# Reading an Acidic Helical Surface Through Its One Lysine

Start with Lys6 of the target. Around it the site is rich in acids: Asp10, Asp13, Glu49, Asp53 and Asp57. Lys6 is the only positively charged residue among them, so a binder here has to satisfy two opposite demands at close range.

The target is a pyrin domain-containing protein from Characoidei, a group of fishes, and the sequence may be one domain of it. The binder is a 94-residue minibinder. Nothing here has been measured: the structures are models, and every effect on binding is a computed prediction.

Target sequence: MTTICKVLIDILDDLTGKDFKRFKWYMTDGKLNDIKSIARSKLENTSVEETVDLMIDQYKQDAGEVAEKILKNMEQNNLAEQLKNKLSEGTK

Starting binder: SNSKLAKALGKLYSEAAGKKGLRVYYAYIVDEAEEVLEKLAGKGEKNLDKLIDKATKKLEKKIRKRFKKKKERKSLLKFLKKTKKVMKKVAAAQ

In the starting model, binder helix 2 supplies most of the contacts. Arg23 forms salt bridges with target Asp53 and Asp57, Tyr28 reaches Lys6, Ile9 and Asp10, and Glu32 and Glu35 both pair with Lys6. From helix 3, Arg66 pairs with Asp13 and Glu49. This starting binder is our first reference, and each design is compared with the reference of its moment.

## Helix 3, near Asp10

Would K62Y, a change on binder helix 3, be a gain or a loss for binding to the target? A loss, by prediction, and a large one. Lys62 only grazes target Asp10 in the reference, and with Tyr62 the model no longer gives a trustworthy placement of the binder. So slight a contact doesn't explain so big a drop. The reference stays as it was.

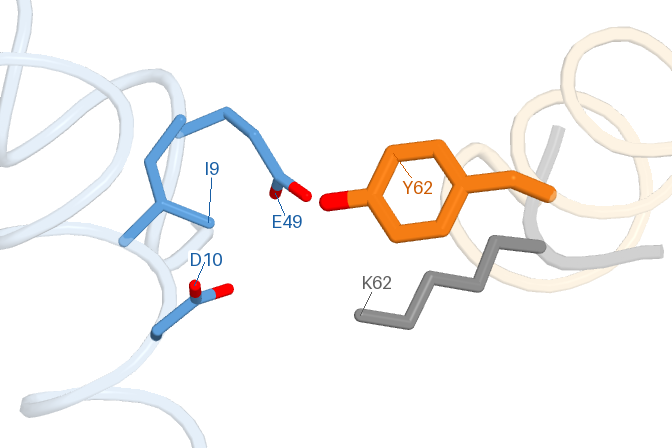
K62Y, with the old side chain in gray, the new one in orange and target residues Ile9, Asp10 and Glu49 in blue. Each close-up shows one of several predicted models, with close polar atoms joined by dashes; only those that persist from model to model count as bonds in the text.

## Helix 2, from Thr2 to Asp53

Would you expect D31T to destabilise the binder–target complex? No, the complex is likely stabilised, and by a large margin. Asp31, on helix 2, lies against target Thr2 and Lys6, and its side chain hydrogen-bonds to the backbone of Thr3. Thr31 keeps the contact with Lys6 and hydrogen-bonds to the backbone of Thr2 instead. Perhaps a neutral polar side chain suits a mostly acidic surface better than another negative charge. D31T is carried forward into the new reference.

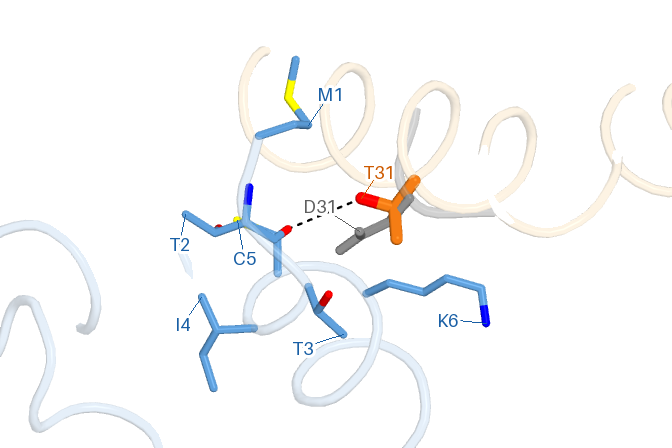
D31T, with target residues Met1, Thr2, Thr3, Ile4, Cys5 and Lys6.

Now take two changes on helix 2 together, Y28D and E35P: what do they do to affinity for the target? They lower it greatly, the model says. Tyr28 had covered Lys6, Ile9 and Asp10, with a hydrogen bond to Asp10, while Glu35 had paired with Lys6. No reliable pose remains to show what replaces them. Aspartate near Asp10 probably repels it, and proline is a poor fit within a helix, but the design can't separate the two. The reference is unchanged.

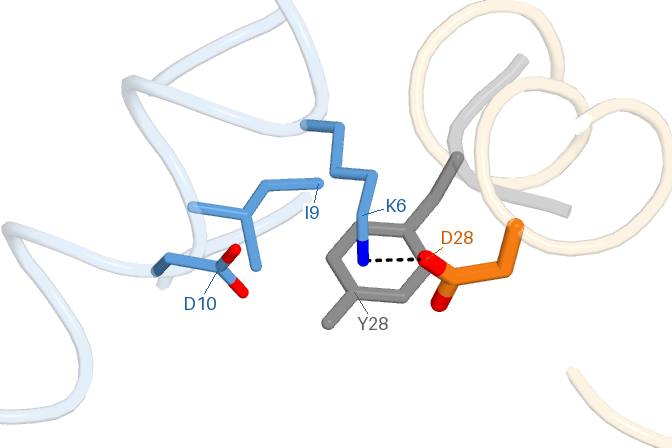
Y28D, with target residues Lys6, Ile9 and Asp10.

Would G21W, V24T and Y28W, made together, be a gain or a loss? A large loss, as predicted. Gly21, in the loop before helix 2, offers a backbone hydrogen bond to target Asp53. Val24 rests on Cys5, Ile9, Val52 and Asp53, and Tyr28 does the work we have just seen. The new binding pose is too uncertain to read. The two tryptophans may simply be too bulky here, though no single change can be blamed. We keep the reference.

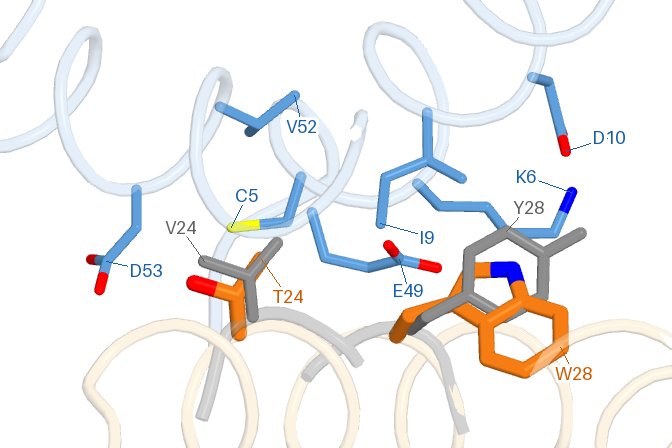
V24T and Y28W, laid onto the earlier design's pose, with target residues Cys5, Lys6, Ile9, Asp10, Glu49, Val52 and Asp53.

Would you expect E32Y with S75A to destabilise the complex? No, it is likely stabilised, by a plain margin. Glu32 both touches target Lys6 and forms a salt bridge with it; Tyr32 gives up the salt bridge but still lies against the lysine. Residue 75, on helix 4, has no steady target contact before or after. An aromatic ring can plausibly cover a lysine well, yet the two changes arrive together and the credit stays shared. Both join the reference, alongside D31T.

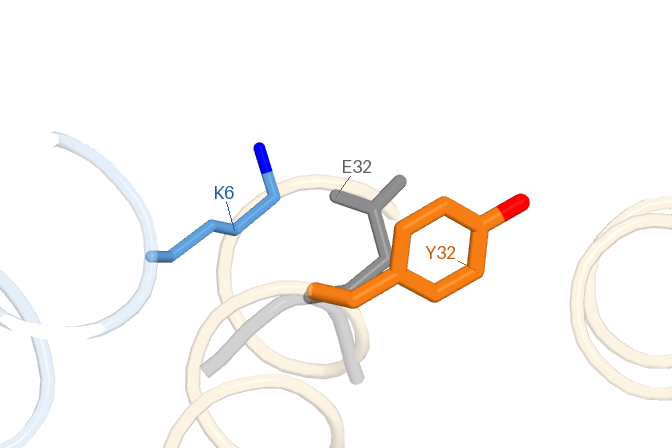
E32Y, with target residue Lys6.

## Between Asp13 and Lys6

K62Y comes back, alone, on this newer reference. What does it do to affinity now? It lowers it, by a plain margin in the prediction. Lys62 makes only slight contact with target Asp10 and Asp13, whereas Tyr62 gains a hydrogen bond to Asp13, and binder Arg66 newly rests on Glu49. On paper that looks like an improvement, so the contacts don't explain the result. Lys62 stays in the reference.

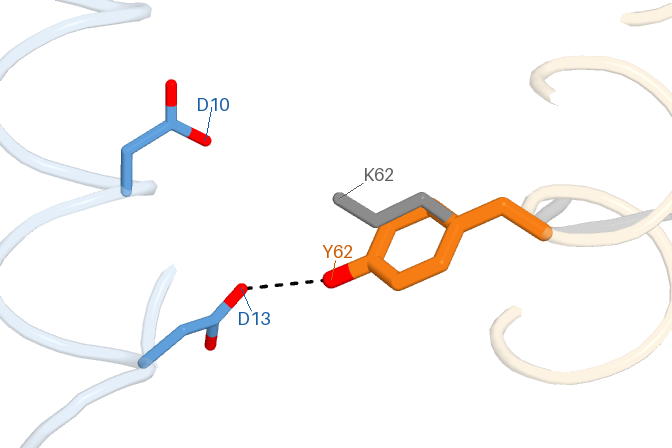
K62Y on the newer reference, with target residues Asp10 and Asp13.

Would Y25I, T31A and Y32G together be a gain or a loss? A large loss, by prediction. On helix 2, residue 25 shifts from target Ile9 to Glu49. Ala31 touches Thr2 and Lys6 but has no side-chain hydrogen bond to offer, and Gly32 hardly meets Lys6. Elsewhere, Tyr13 loses Thr2 and Glu35 loses its packing against Lys6. The shared theme is probably lost side-chain surface and polarity, with no way to rank the three. The reference holds.

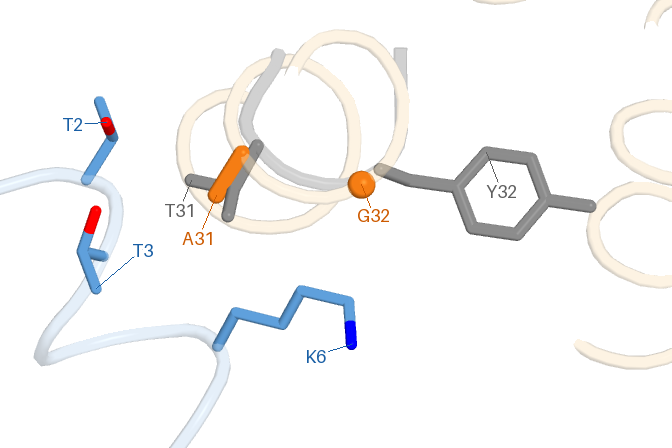
T31A and Y32G, with target residues Thr2, Thr3 and Lys6.

Would you expect E60D, on helix 3, to destabilise the complex? No, its stability likely stays about the same. Neither Glu60 nor Asp60 has a steady contact with the target. The charge is also the same, so a near-zero effect is reasonable. The change isn't adopted.

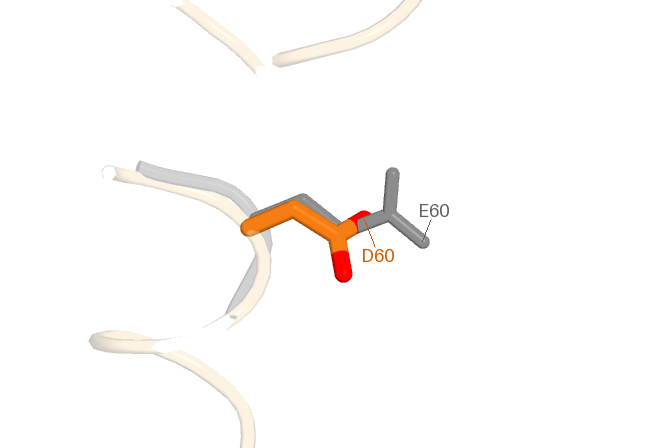
E60D, with no target residue close enough to be drawn.

What do V24R, Y25L and A27H do to affinity, taken together? They lower it greatly, according to the model. In the reference, Val24 nestles against target Cys5, Ile9, Val52 and Asp53, Tyr25 against Ile9, and the small Ala27 against Thr2 and Cys5. The model can't place the altered binder with confidence. Large polar side chains at 24 and 27 are likely hard to fit into such close packing, but the three changes remain entangled. The reference stands.

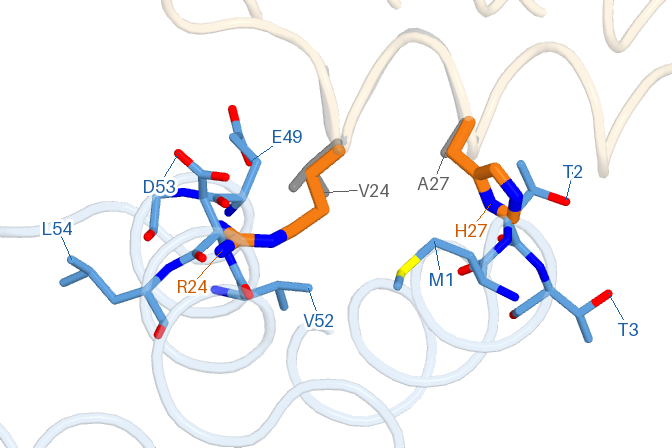
V24R and A27H, laid onto the earlier design's pose, with target residues Met1, Thr2, Thr3, Glu49, Glu50, Val52, Asp53 and Leu54.

## Helix 3 and its loop, beside Glu49

Suppose E60D and K62Y are joined by F67M, in the loop after helix 3. A gain or a loss? A gain, by prediction, and a plain one. Tyr62 now hydrogen-bonds to target Glu49, while Met67 lacks the contact Phe67 had with that same residue. Val24 and Arg66 both pick up packing against Glu49, and residue 60 still touches nothing steadily. E60D alone did almost nothing and K62Y alone lost twice, so the benefit seems to depend on the combination; F67M has no test of its own. All three changes enter the reference.

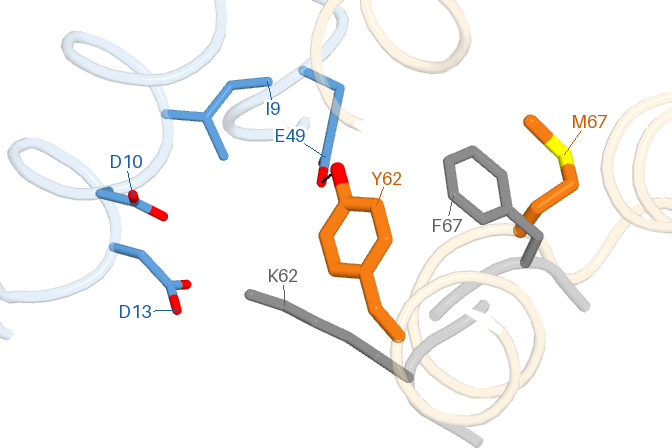
K62Y and F67M, with target residues Ile9, Asp10, Asp13 and Glu49.

Would you expect Y28E, E35F and R66E to destabilise the complex? Yes, it is likely destabilised, and severely. Tyr28 loses its place at Lys6, Ile9 and Asp10, Glu35 its salt bridge with Lys6, and Arg66 its salt bridges with Asp13 and Glu49. What forms instead can't be read from so uncertain a model. Glutamates at 28 and 66 would probably be repelled by the target's acids. The reference doesn't move.

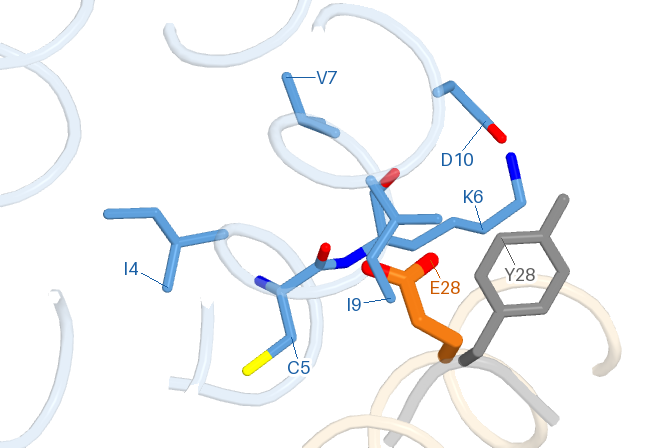
Y28E, laid onto the earlier design's pose, with target residues Ile4, Cys5, Lys6, Val7, Ile9 and Asp10.

What do E15D, R23N and Y28F do to affinity? They lower it greatly, in the prediction. Arg23 had formed salt bridges with target Asp53 and Asp57 and a hydrogen bond to the backbone of Asp53; Tyr28 had hydrogen-bonded to Asp10. Glu15, on helix 1, had no steady contact. Asparagine has no charge for a salt bridge and phenylalanine has no hydroxyl, which may account for much of the loss, though not in known shares. No confident pose emerges, and the reference is kept.

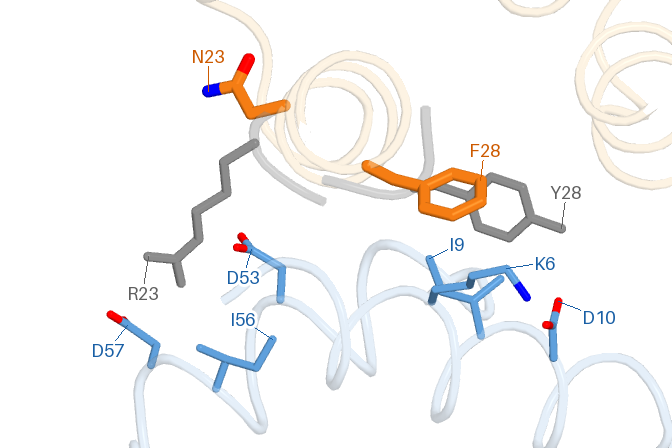
Y28F and R23N, with target residues Lys6, Ile9, Asp10, Asp53, Ile56 and Asp57.

## Helix 2, across Thr2, Cys5 and Asp53

Would T31I, on its own, be a gain or a loss? A loss, as modelled, of plain size. Ile31 reaches target Thr2, Thr3 and Lys6, so it touches more residues than Thr31 did, but the hydrogen bond to the backbone of Thr2 is gone. Val30 also lets go of Thr2. The extra nonpolar contact probably doesn't repay the lost polar one. Thr31 remains in the reference.

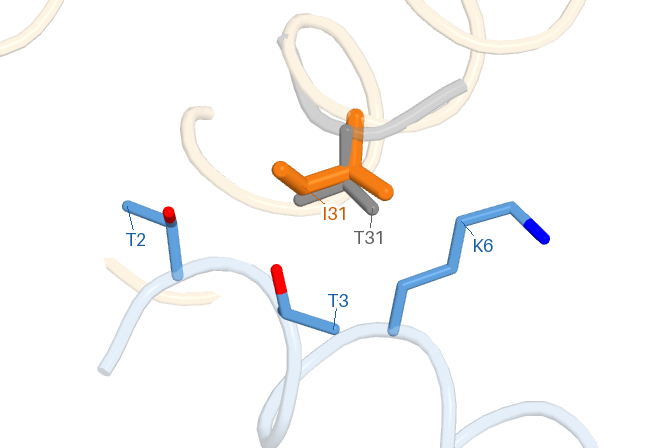
T31I, with target residues Thr2, Thr3 and Lys6.

Would you expect G21R, R23Y and R66K to destabilise the complex? Yes, likely by a large margin. Arg21 finds no steady partner, where Gly21 had just brushed Asp53. Lys66 keeps the contacts of Arg66 with Asp13 and Glu49. The visible damage is at 23, where tyrosine only skims Met1, Cys5 and Asp53 and both salt bridges vanish. Losing that positive charge beside two aspartates is a likely cause, though not an isolated one. The reference is unaltered.

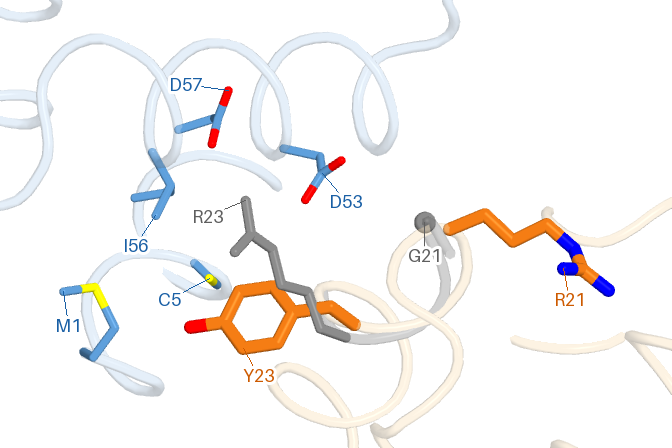
R23Y and G21R, with target residues Met1, Cys5, Asp53, Ile56 and Asp57.

What do V24I and A27T do to affinity, as a pair? They lower it greatly, the model predicts. Ile24 gives up target Val52 and regains Ile9, and Thr27 still rests on Thr2 and Cys5. The losses show up nearby: Tyr13 and Val30 leave Thr2, and Arg23 drops its hydrogen bond to the backbone of Asp53. Slightly larger side chains may be disturbing a close fit, but which one matters is unknown. The reference stays.

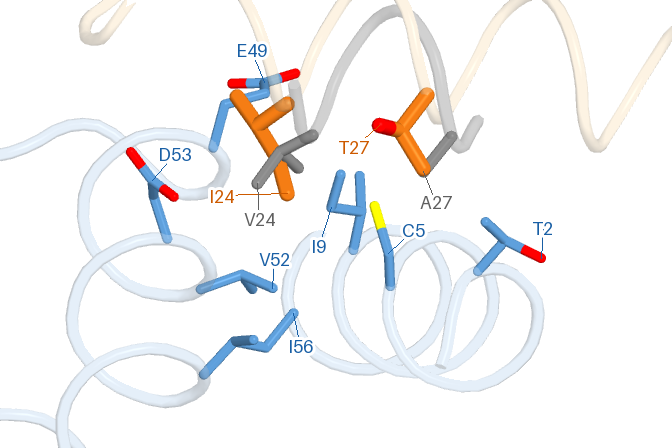
V24I and A27T, with target residues Thr2, Cys5, Ile9, Glu49, Val52, Asp53 and Ile56.

Would E35D be a gain or a loss? Neither one, by prediction; binding comes out about the same. Yet Glu35 packs against Lys6 and forms a salt bridge with it, while the shorter Asp35 scarcely meets it. The contacts alone would suggest a cost, and they don't explain its absence. Glu35 is retained.

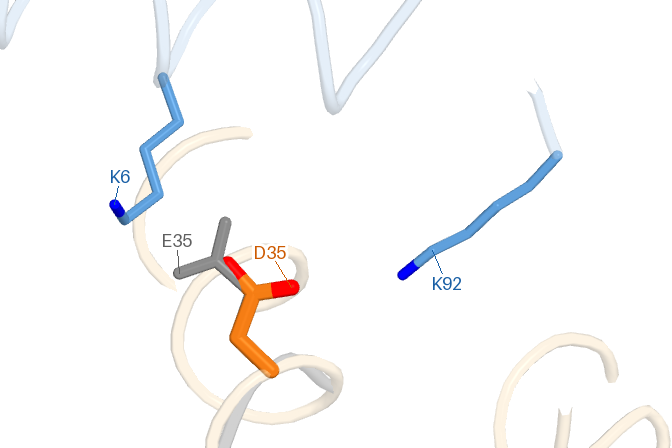
E35D, with target residues Lys6 and Lys92.

Would you expect A27E, Y28F and Y62K to destabilise the complex? Yes, likely severely. At stake are Ala27's contacts with Thr2 and Cys5, Tyr28's with Lys6, Ile9 and Asp10, and Tyr62's hydrogen bond to Glu49. The resulting pose can't be trusted. A charged glutamate probably sits badly where a small alanine was closely packed, but the three changes can't be told apart. The reference is retained.

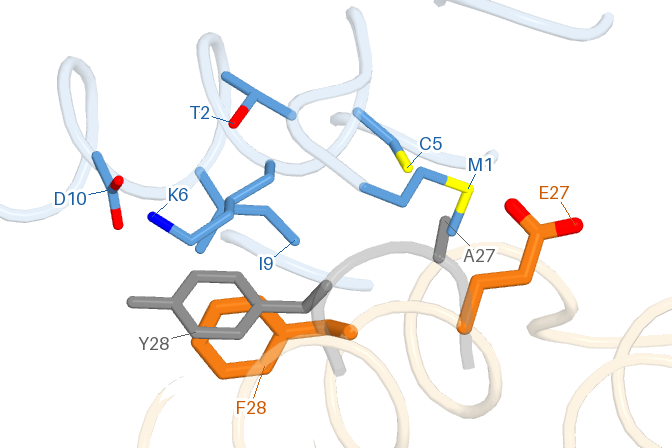
Y28F and A27E, with target residues Met1, Thr2, Cys5, Lys6, Ile9 and Asp10.

Last, what do Y25K, V30K and R66Q do to affinity? They lower it greatly, in the model. Tyr25 had rested on Glu49, Val30 on Thr2, and Arg66 had paired with Asp13 and Glu49. Again the pose is unreliable. Neutral glutamine can't replace arginine's salt bridges, which probably hurts, though the lysines may contribute too. The reference survives.

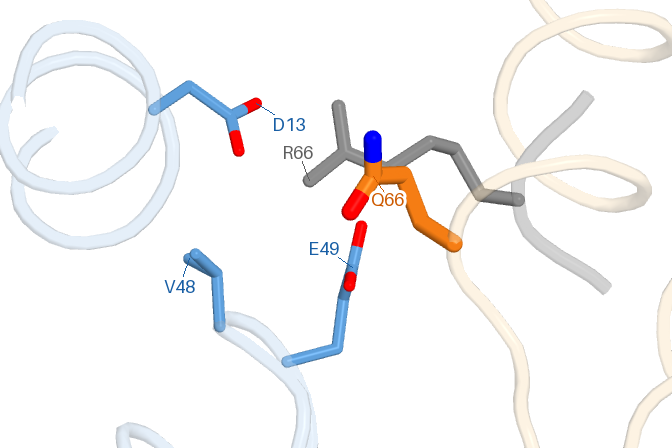
R66Q, with target residues Asp13, Val48 and Glu49.

The best design, then, carries D31T, E32Y, S75A, E60D, K62Y and F67M, and is predicted to bind far better than the starting binder.

Final binder: SNSKLAKALGKLYSEAAGKKGLRVYYAYIVTYAEEVLEKLAGKGEKNLDKLIDKATKKLDKYIRKRMKKKKERKALLKFLKKTKKVMKKVAAAQ

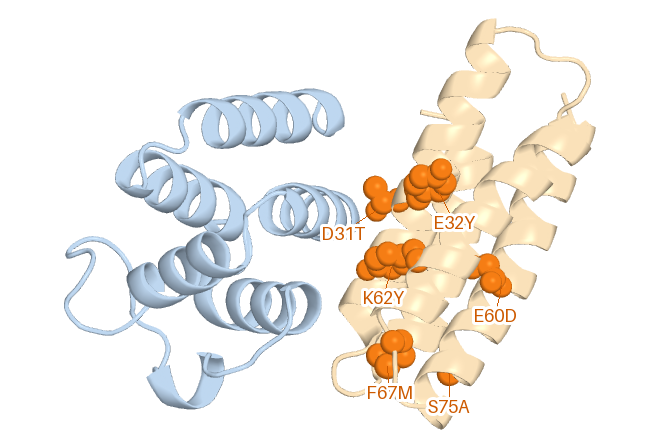
The whole final complex, target in pale blue and binder in pale orange, with the side chains that differ from the start as orange spheres.

## What this target wants from a binder

The predictions favor positive charge against the acids. Arg23 serves Asp53 and Asp57, and Arg66 serves Asp13 and Glu49. Every design that replaces either one loses, although always alongside other changes, and lysine at 66 does keep the contacts.

They favor tyrosine at 28, touching Lys6 and Ile9 and hydrogen-bonding to Asp10. Aspartate, glutamate, tryptophan and phenylalanine all appear there only in losing combinations. Close by, 24 and 27 seem to want the small, nonpolar valine and alanine. Tyr25 and Val30 are also best left alone on present evidence, which again comes from combined changes.

The clearest lesson is at 31, where threonine beats both aspartate and isoleucine in single changes: small, neutral and able to hydrogen-bond. At 32, tyrosine over Lys6 looks favorable, with the credit shared with S75A. At 35, glutamate and aspartate come out alike, so a strong salt bridge to Lys6 may matter less than it appears. Tyrosine at 62 is favored only in company with E60D and F67M.

What to avoid, then, is added negative charge facing the acids, bulk or charge where helix 2 packs closely, and the assumption that one more contact always means tighter predicted binding.